# Mutating a nanobody against a Devosiaceae GFA

The target is the glutathione-dependent formaldehyde-activating protein (GFA) from Devosiaceae, or possibly one domain of it.

Target sequence: MRQTHHGSCHCGAVSFEADVDLSAESRRCNCTYCAKTRYWKSFVGVDDIRLLAGAESLADYRAPDSLWPPDHIHHHFCKTCGVQLYSRGFLEQMGGWFYALNIAVLDGVSPQDFAKVPITYENGVQDKQMEPPEVTSYL

Starting nanobody, numbered sequentially along the chain rather than by an antibody scheme: QVQLVESGGGLVQPRGSLRLSCAASGFTSSIFSVSWYRQAPGKEREMVSTIYFLSNKTNYSDSVKGRFTISRDNAKNTVYLHMNSLKPEDTAVYYCNAFNLYGNPWGQGTQVTVSS

Every structure and effect described here comes from comparing computed models, and none is measured.

## Trial 1: F to R at position 32

The starting nanobody is the first template. Its F32, in CDR1, lies against target R27, F43 and M94. How does mutating it to R change affinity?

Result: It probably lowers it sharply, and the template stays. The model cannot place the variant reliably. R likely fits poorly because it brings a positive charge to a greasy patch beside the target's own positive R27.

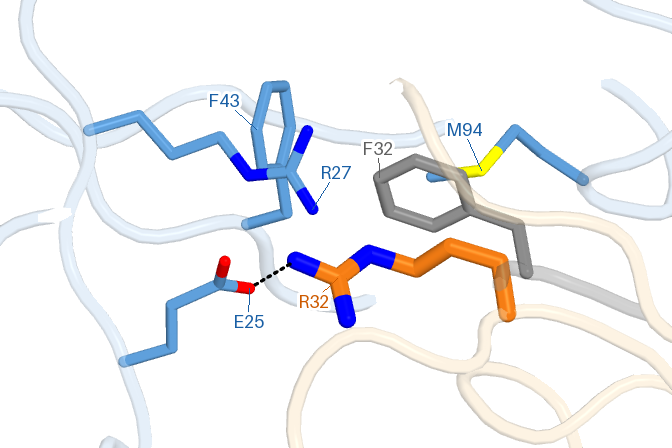
F to R at position 32 with target E25, R27, F43 and M94, the old side chain gray, the new one orange and target residues blue. Only one of the repeated predictions is pictured each time, with dashes for its possible hydrogen bonds; the description keeps to bonds found in a majority of the models.

## Trial 2: S to L at position 33, N to Q at position 100

Binder S33 in CDR1 hydrogen-bonds to the backbone of target Q93, while N100 in CDR3 grazes target M130. Is a version with L33 and Q100 a better binder than the template?

Result: No, it is predicted to be far poorer and is set aside. No dependable binding arrangement emerges. L lacks the hydroxyl of S and needs more room, a plausible cause, although the two mutations are not separated here.

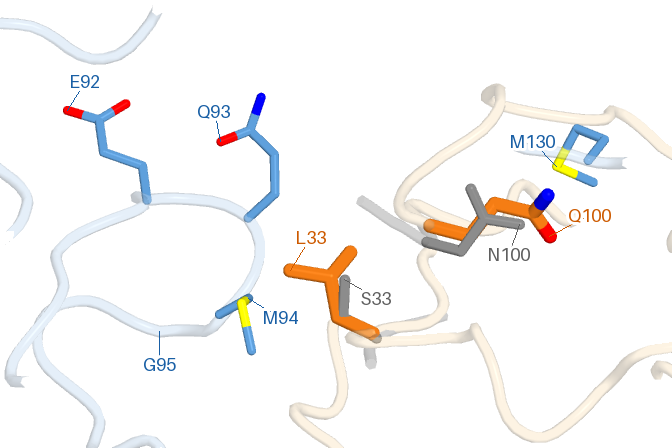
S to L at position 33 and N to Q at position 100, laid onto the template's pose, with target Q93, M94 and M130.

## Trial 3: S to K at position 30, L to K at position 54, F to M at position 99

Binder S30 brushes target R27. L54 in CDR2 rests on target F43 and V44, and F99 in CDR3 covers target L91, Q93 and M94. Is the triple variant predicted to bind more strongly?

Result: No, it appears to bind much more weakly, so the template stands. Its position on the target is uncertain. K30 may repel target R27, K54 puts charge at a hydrophobic contact, and M99 gives up a flat ring. Any of these could contribute.

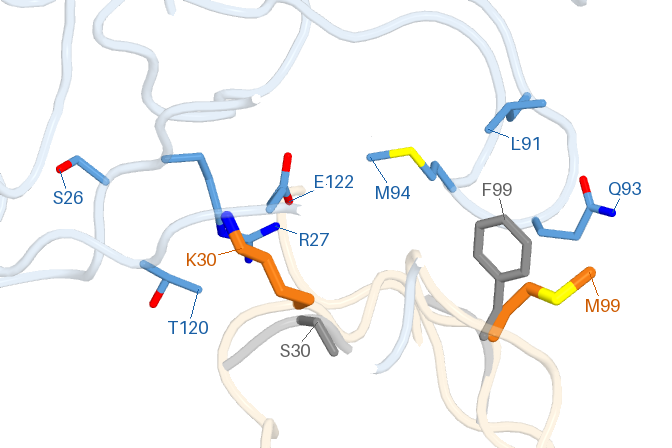
F to M at position 99 and S to K at position 30, laid onto the template's pose, with target R27, L91, Q93 and M94.

## Trial 4: L to F at position 101

Binder L101 in CDR3 contacts target F43. Does the variant with F here lose affinity?

Result: No, predicted affinity is about the same, and the template is unchanged. F101 reaches target R27, F43, W68, L91, M94 and F98, but binder F27 loses its contact with target T120. The ring seems to suit this largely hydrophobic pocket, though the loss elsewhere may offset the gain.

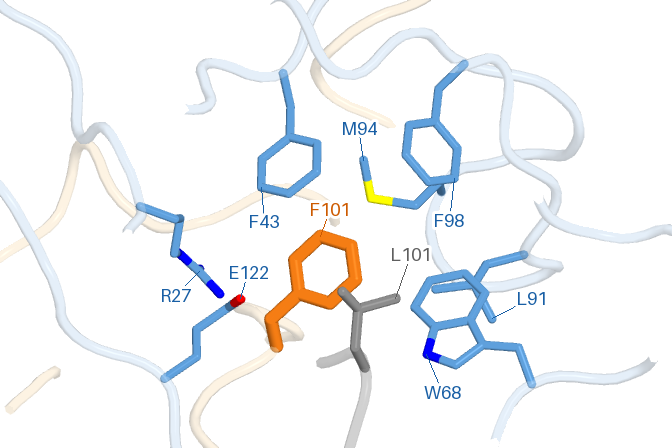
L to F at position 101 with target R27, F43, W68, L91, M94 and F98.

## Trial 5: F to Y at position 27, F to I at position 32

In CDR1, binder F27 leans on target T120, and F32 meets target R27, F43 and M94. How do Y27 and I32 together change affinity?

Result: They probably lower it greatly, and neither is kept. The model finds no convincing complex. I is hydrophobic but shorter than F and branched near the backbone, so position 32 may need a ring's shape. The added hydroxyl at position 27 could also be responsible.

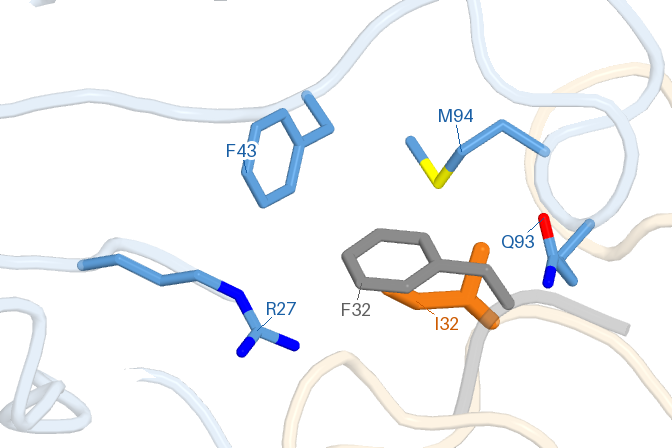
F to I at position 32 with target R27, F43, Q93 and M94.

## Trial 6: L to E at position 54, Y to Q at position 102

Binder L54 sits against target F43 and V44, and Y102 in CDR3 lies along target E122 and Q129. Would E54 and Q102 make a better binder than the template?

Result: No, the prediction is a much poorer binder, and both mutations are dropped. The variant has no trustworthy placement. Like K in trial 3, E may be too polar for this contact, while Q102 removes an aromatic face. Neither is tested alone.

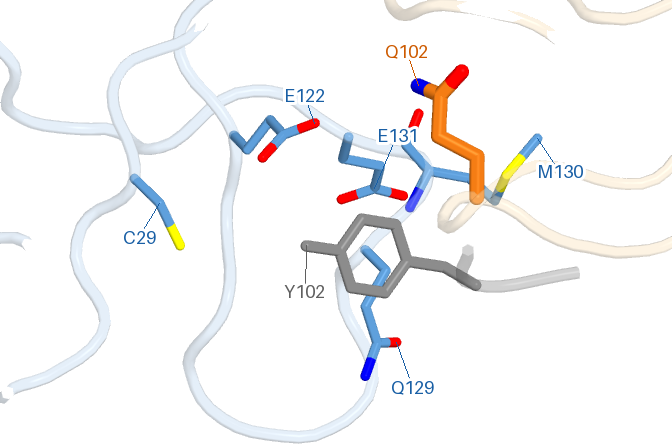
Y to Q at position 102, laid onto the template's pose, with target E122, Q129, M130 and E131.

## Trial 7: L to F at position 101, G to S at position 103

Binder L101 touches target F43, whereas G103, also in CDR3, makes no consistent target contact. Is this double variant predicted to bind more strongly?

Result: Yes, it appears to bind more strongly and becomes the template. F101 nestles among target F43, L91, M94 and F98, and the backbone of binder N100 gains a hydrogen bond to target R27. S103 has no lasting contact. Since F101 alone is neutral, S103 probably helps, by itself or with F101, perhaps by restraining a loop that G leaves flexible.

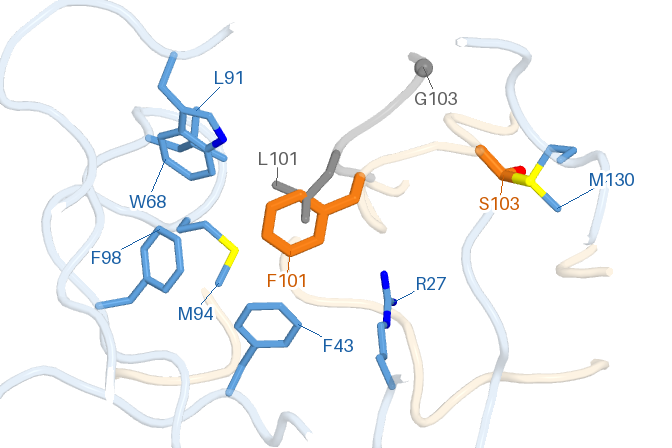
L to F at position 101 and G to S at position 103 with target R27, F43, L91, M94 and F98.

## Trial 8: S to A at position 55

Binder S55 in CDR2 has no persistent contact with the target. Does the A55 variant lose affinity?

Result: No, it gains predicted affinity and is the new template. A55 settles against target G95. Binder K57 now also touches G95 and hydrogen-bonds to its backbone. Because G has no side chain, a small methyl group can approach closely, which likely draws the neighboring part of CDR2 in.

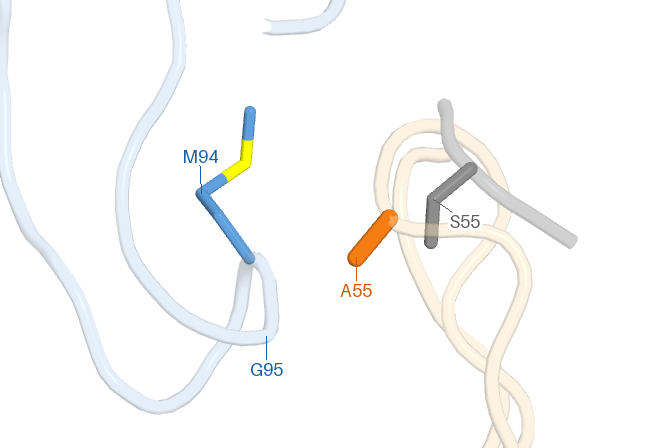
S to A at position 55 with target M94 and G95.

## Trial 9: F to T at position 99

Binder F99 spans target L91, Q93 and M94. What does mutating it to T do to affinity?

Result: It probably lowers it severely, so F99 stays. The model cannot settle on a bound position. T is small and partly polar, and presumably leaves bare the surface that the ring covers.

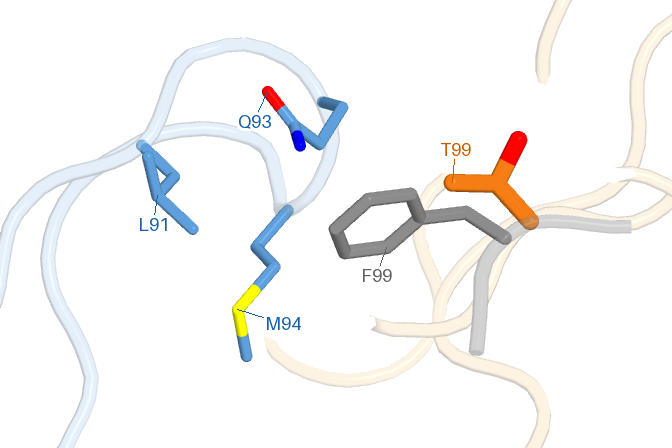
F to T at position 99 with target L91, Q93 and M94.

## Trial 10: S to G at position 30, A to D at position 55

Binder S30 lightly touches target E25 and R27, and A55 rests on target G95. Is the version with G30 and D55 a better binder than the template?

Result: No, it is predicted to be poorer and is not kept. G30 retains the same faint contacts, but D55 no longer holds against target G95, and binder K57 loses both its contact and its hydrogen bond there. This points to a charged group being unwelcome at position 55, though added flexibility from G30 may also matter.

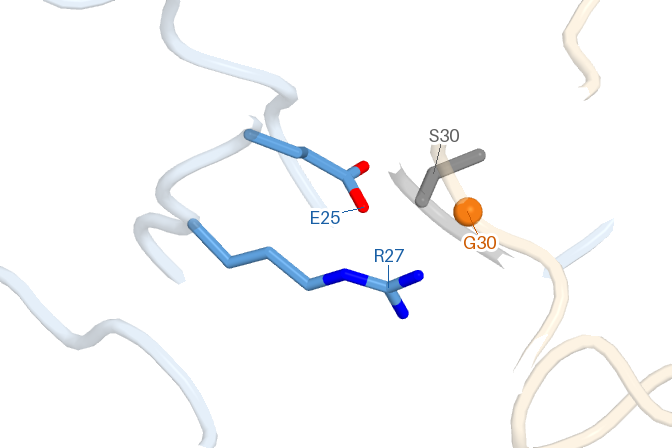
S to G at position 30 with target E25 and R27.

## Trial 11: F to L at position 99

The template's F99 lies across target L91, Q93 and M94. Is the L99 variant predicted to bind more strongly?

Result: No, it appears to bind far more weakly, and the template holds. No reliable complex is found. L preserves hydrophobic character, so this result and the one for T suggest that the site needs the breadth and flatness of the ring. The M variant in trial 3 is consistent with that.

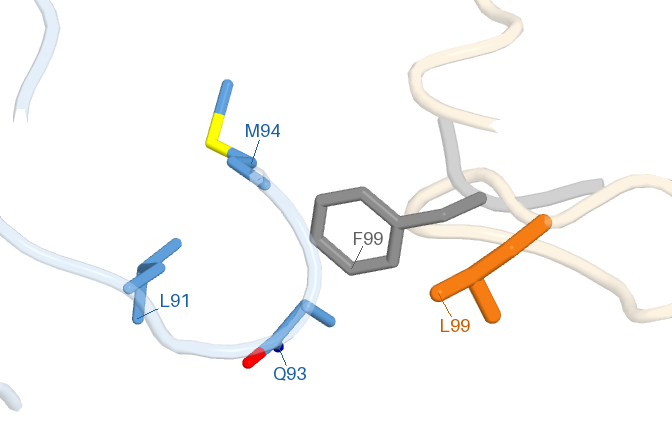
F to L at position 99 with target L91, Q93 and M94.

## Trial 12: T to D at position 28, N to Q at position 100, S to P at position 103

Binder T28 in CDR1 and S103 in CDR3 make no regular target contact, while the backbone of N100 hydrogen-bonds to target R27. Does this triple variant lose affinity?

Result: No, it is predicted to gain affinity, and all three mutations enter the template. D28 just reaches target E25, Q100 keeps the backbone bond, and P103 has no stable contact. These contacts do not explain the gain. P may stiffen CDR3, but no mutation can be credited individually. Q100 is tolerated here, which makes L33 the likelier problem in trial 2.

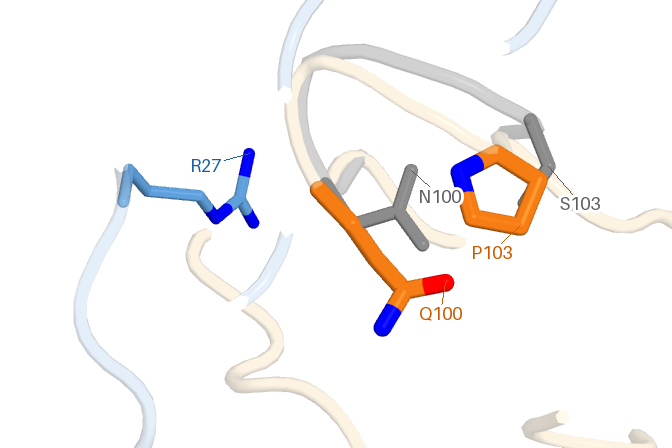
N to Q at position 100 and S to P at position 103 with target R27.

## Trial 13: Y to E at position 52

Binder Y52 in CDR2 lies over target Q93, M94 and G95. How does mutating it to E affect affinity?

Result: It probably lowers it a great deal, so Y52 remains. E52 still touches target M94 and G95 but loses Q93. Elsewhere, the backbone of binder D28 gains a hydrogen bond to target T120, F101 reaches target W68, and Y102 meets target Q129. These additions apparently cannot make up for replacing a broad ring with a charge against an uncharged surface.

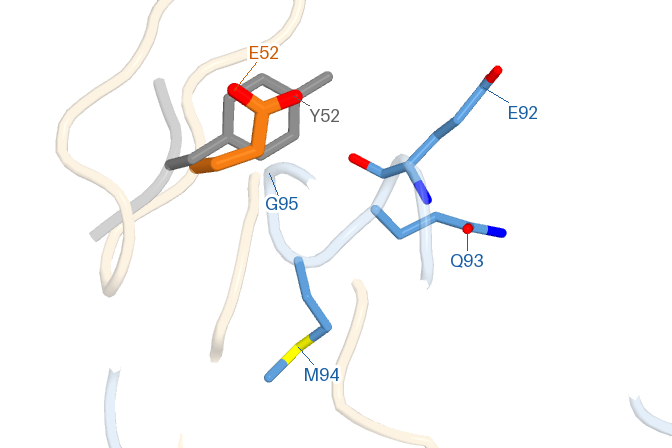
Y to E at position 52 with target E92, Q93, M94 and G95.

## Trial 14: F to L at position 32, S to H at position 33, Y to S at position 102

Binder F32 contacts target F43 and M94, and S33 hydrogen-bonds to the backbone of target Q93. Y102 now rests along target M130, E131 and P132. Does the triple variant make a better binder than the template?

Result: No, it is expected to be far poorer and is discarded. The model gives it no credible placement. Two aromatic rings disappear, and bulky H may crowd the space S33 occupies, but their separate effects are unknown.

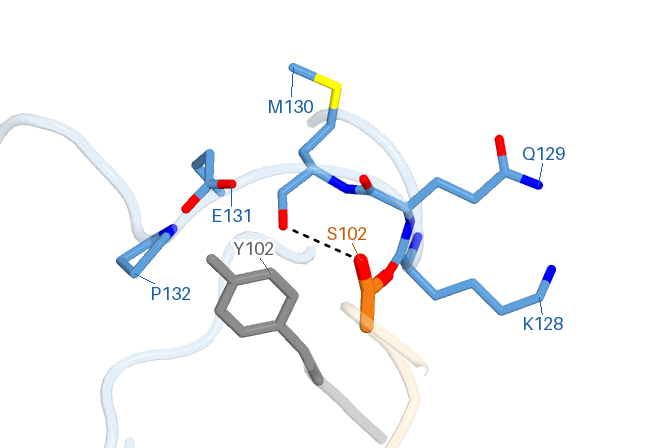
Y to S at position 102 with target Q129, M130, E131 and P132.

## Trial 15: F to Y at position 101

Binder F101 sits among target R27, F43, L91, M94 and F98. Is the Y101 variant predicted to bind more strongly?

Result: No, it appears to bind much more weakly, and F101 stays. Y101 hydrogen-bonds to target W68 and touches W68 and L91, but loses the rest of the pocket. Binder Y102 trades target P132 for Q129. The hydroxyl likely pulls the ring out of its hydrophobic seat, a cost the new bond does not repay.

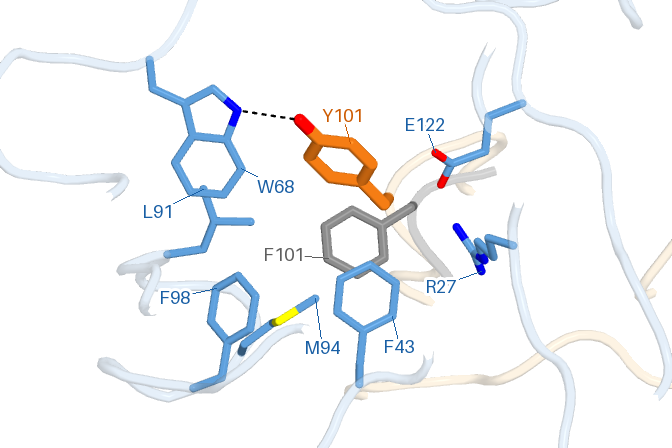
F to Y at position 101 with target R27, F43, W68, L91, M94 and F98.

## The resulting design

The best design is the template from trial 12. Relative to the start, it carries T to D at position 28, S to A at position 55, N to Q at position 100, L to F at position 101 and G to P at position 103. It is predicted to bind far better than the starting nanobody, and its interface is modelled with confidence.

Final sequence: QVQLVESGGGLVQPRGSLRLSCAASGFDSSIFSVSWYRQAPGKEREMVSTIYFLANKTNYSDSVKGRFTISRDNAKNTVYLHMNSLKPEDTAVYYCNAFQFYPNPWGQGTQVTVSS

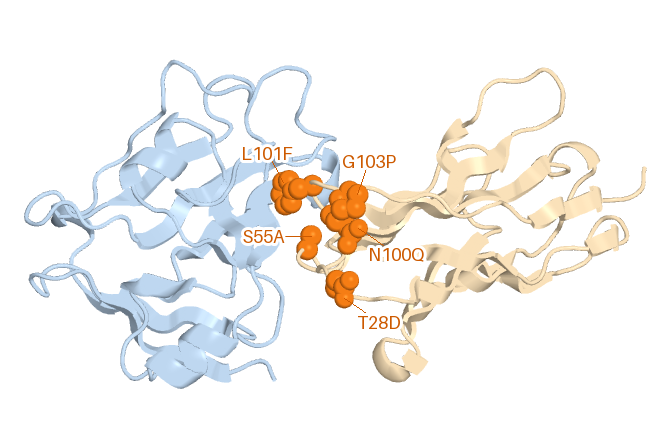
The whole final complex, with the target pale blue, the binder pale orange and side chains that differ from the start as orange spheres.

## What this target wants from a binder

The predictions favor aromatic rings around target F43, L91 and the helical stretch at Q93 and M94. The clearest cases are binder F32, Y52, F99 and F101, each of which has a single substitution with a large predicted cost. On less direct evidence, they favor hydrophobic L54 against target F43 and V44, and Y102 along target M130 to P132.

Around this core, the models favor small side chains where the backbones come close. Binder S33 bonds to the backbone of target Q93, and A55 lies against target G95, apparently letting binder K57 bond there too. Binder S29 and the backbone of S30 hydrogen-bond to target E25, and the backbone of binder Q100 to target R27. Position 103 seems to do better with S or P than with G, perhaps through loop shape.

The predictions argue against charge at binder positions 32 and 52, smaller side chains at 99 and a hydroxyl on the ring at 101. From combined mutations only, they also discourage charge at 54 and 55, bulk at 33, and losing the ring at 102.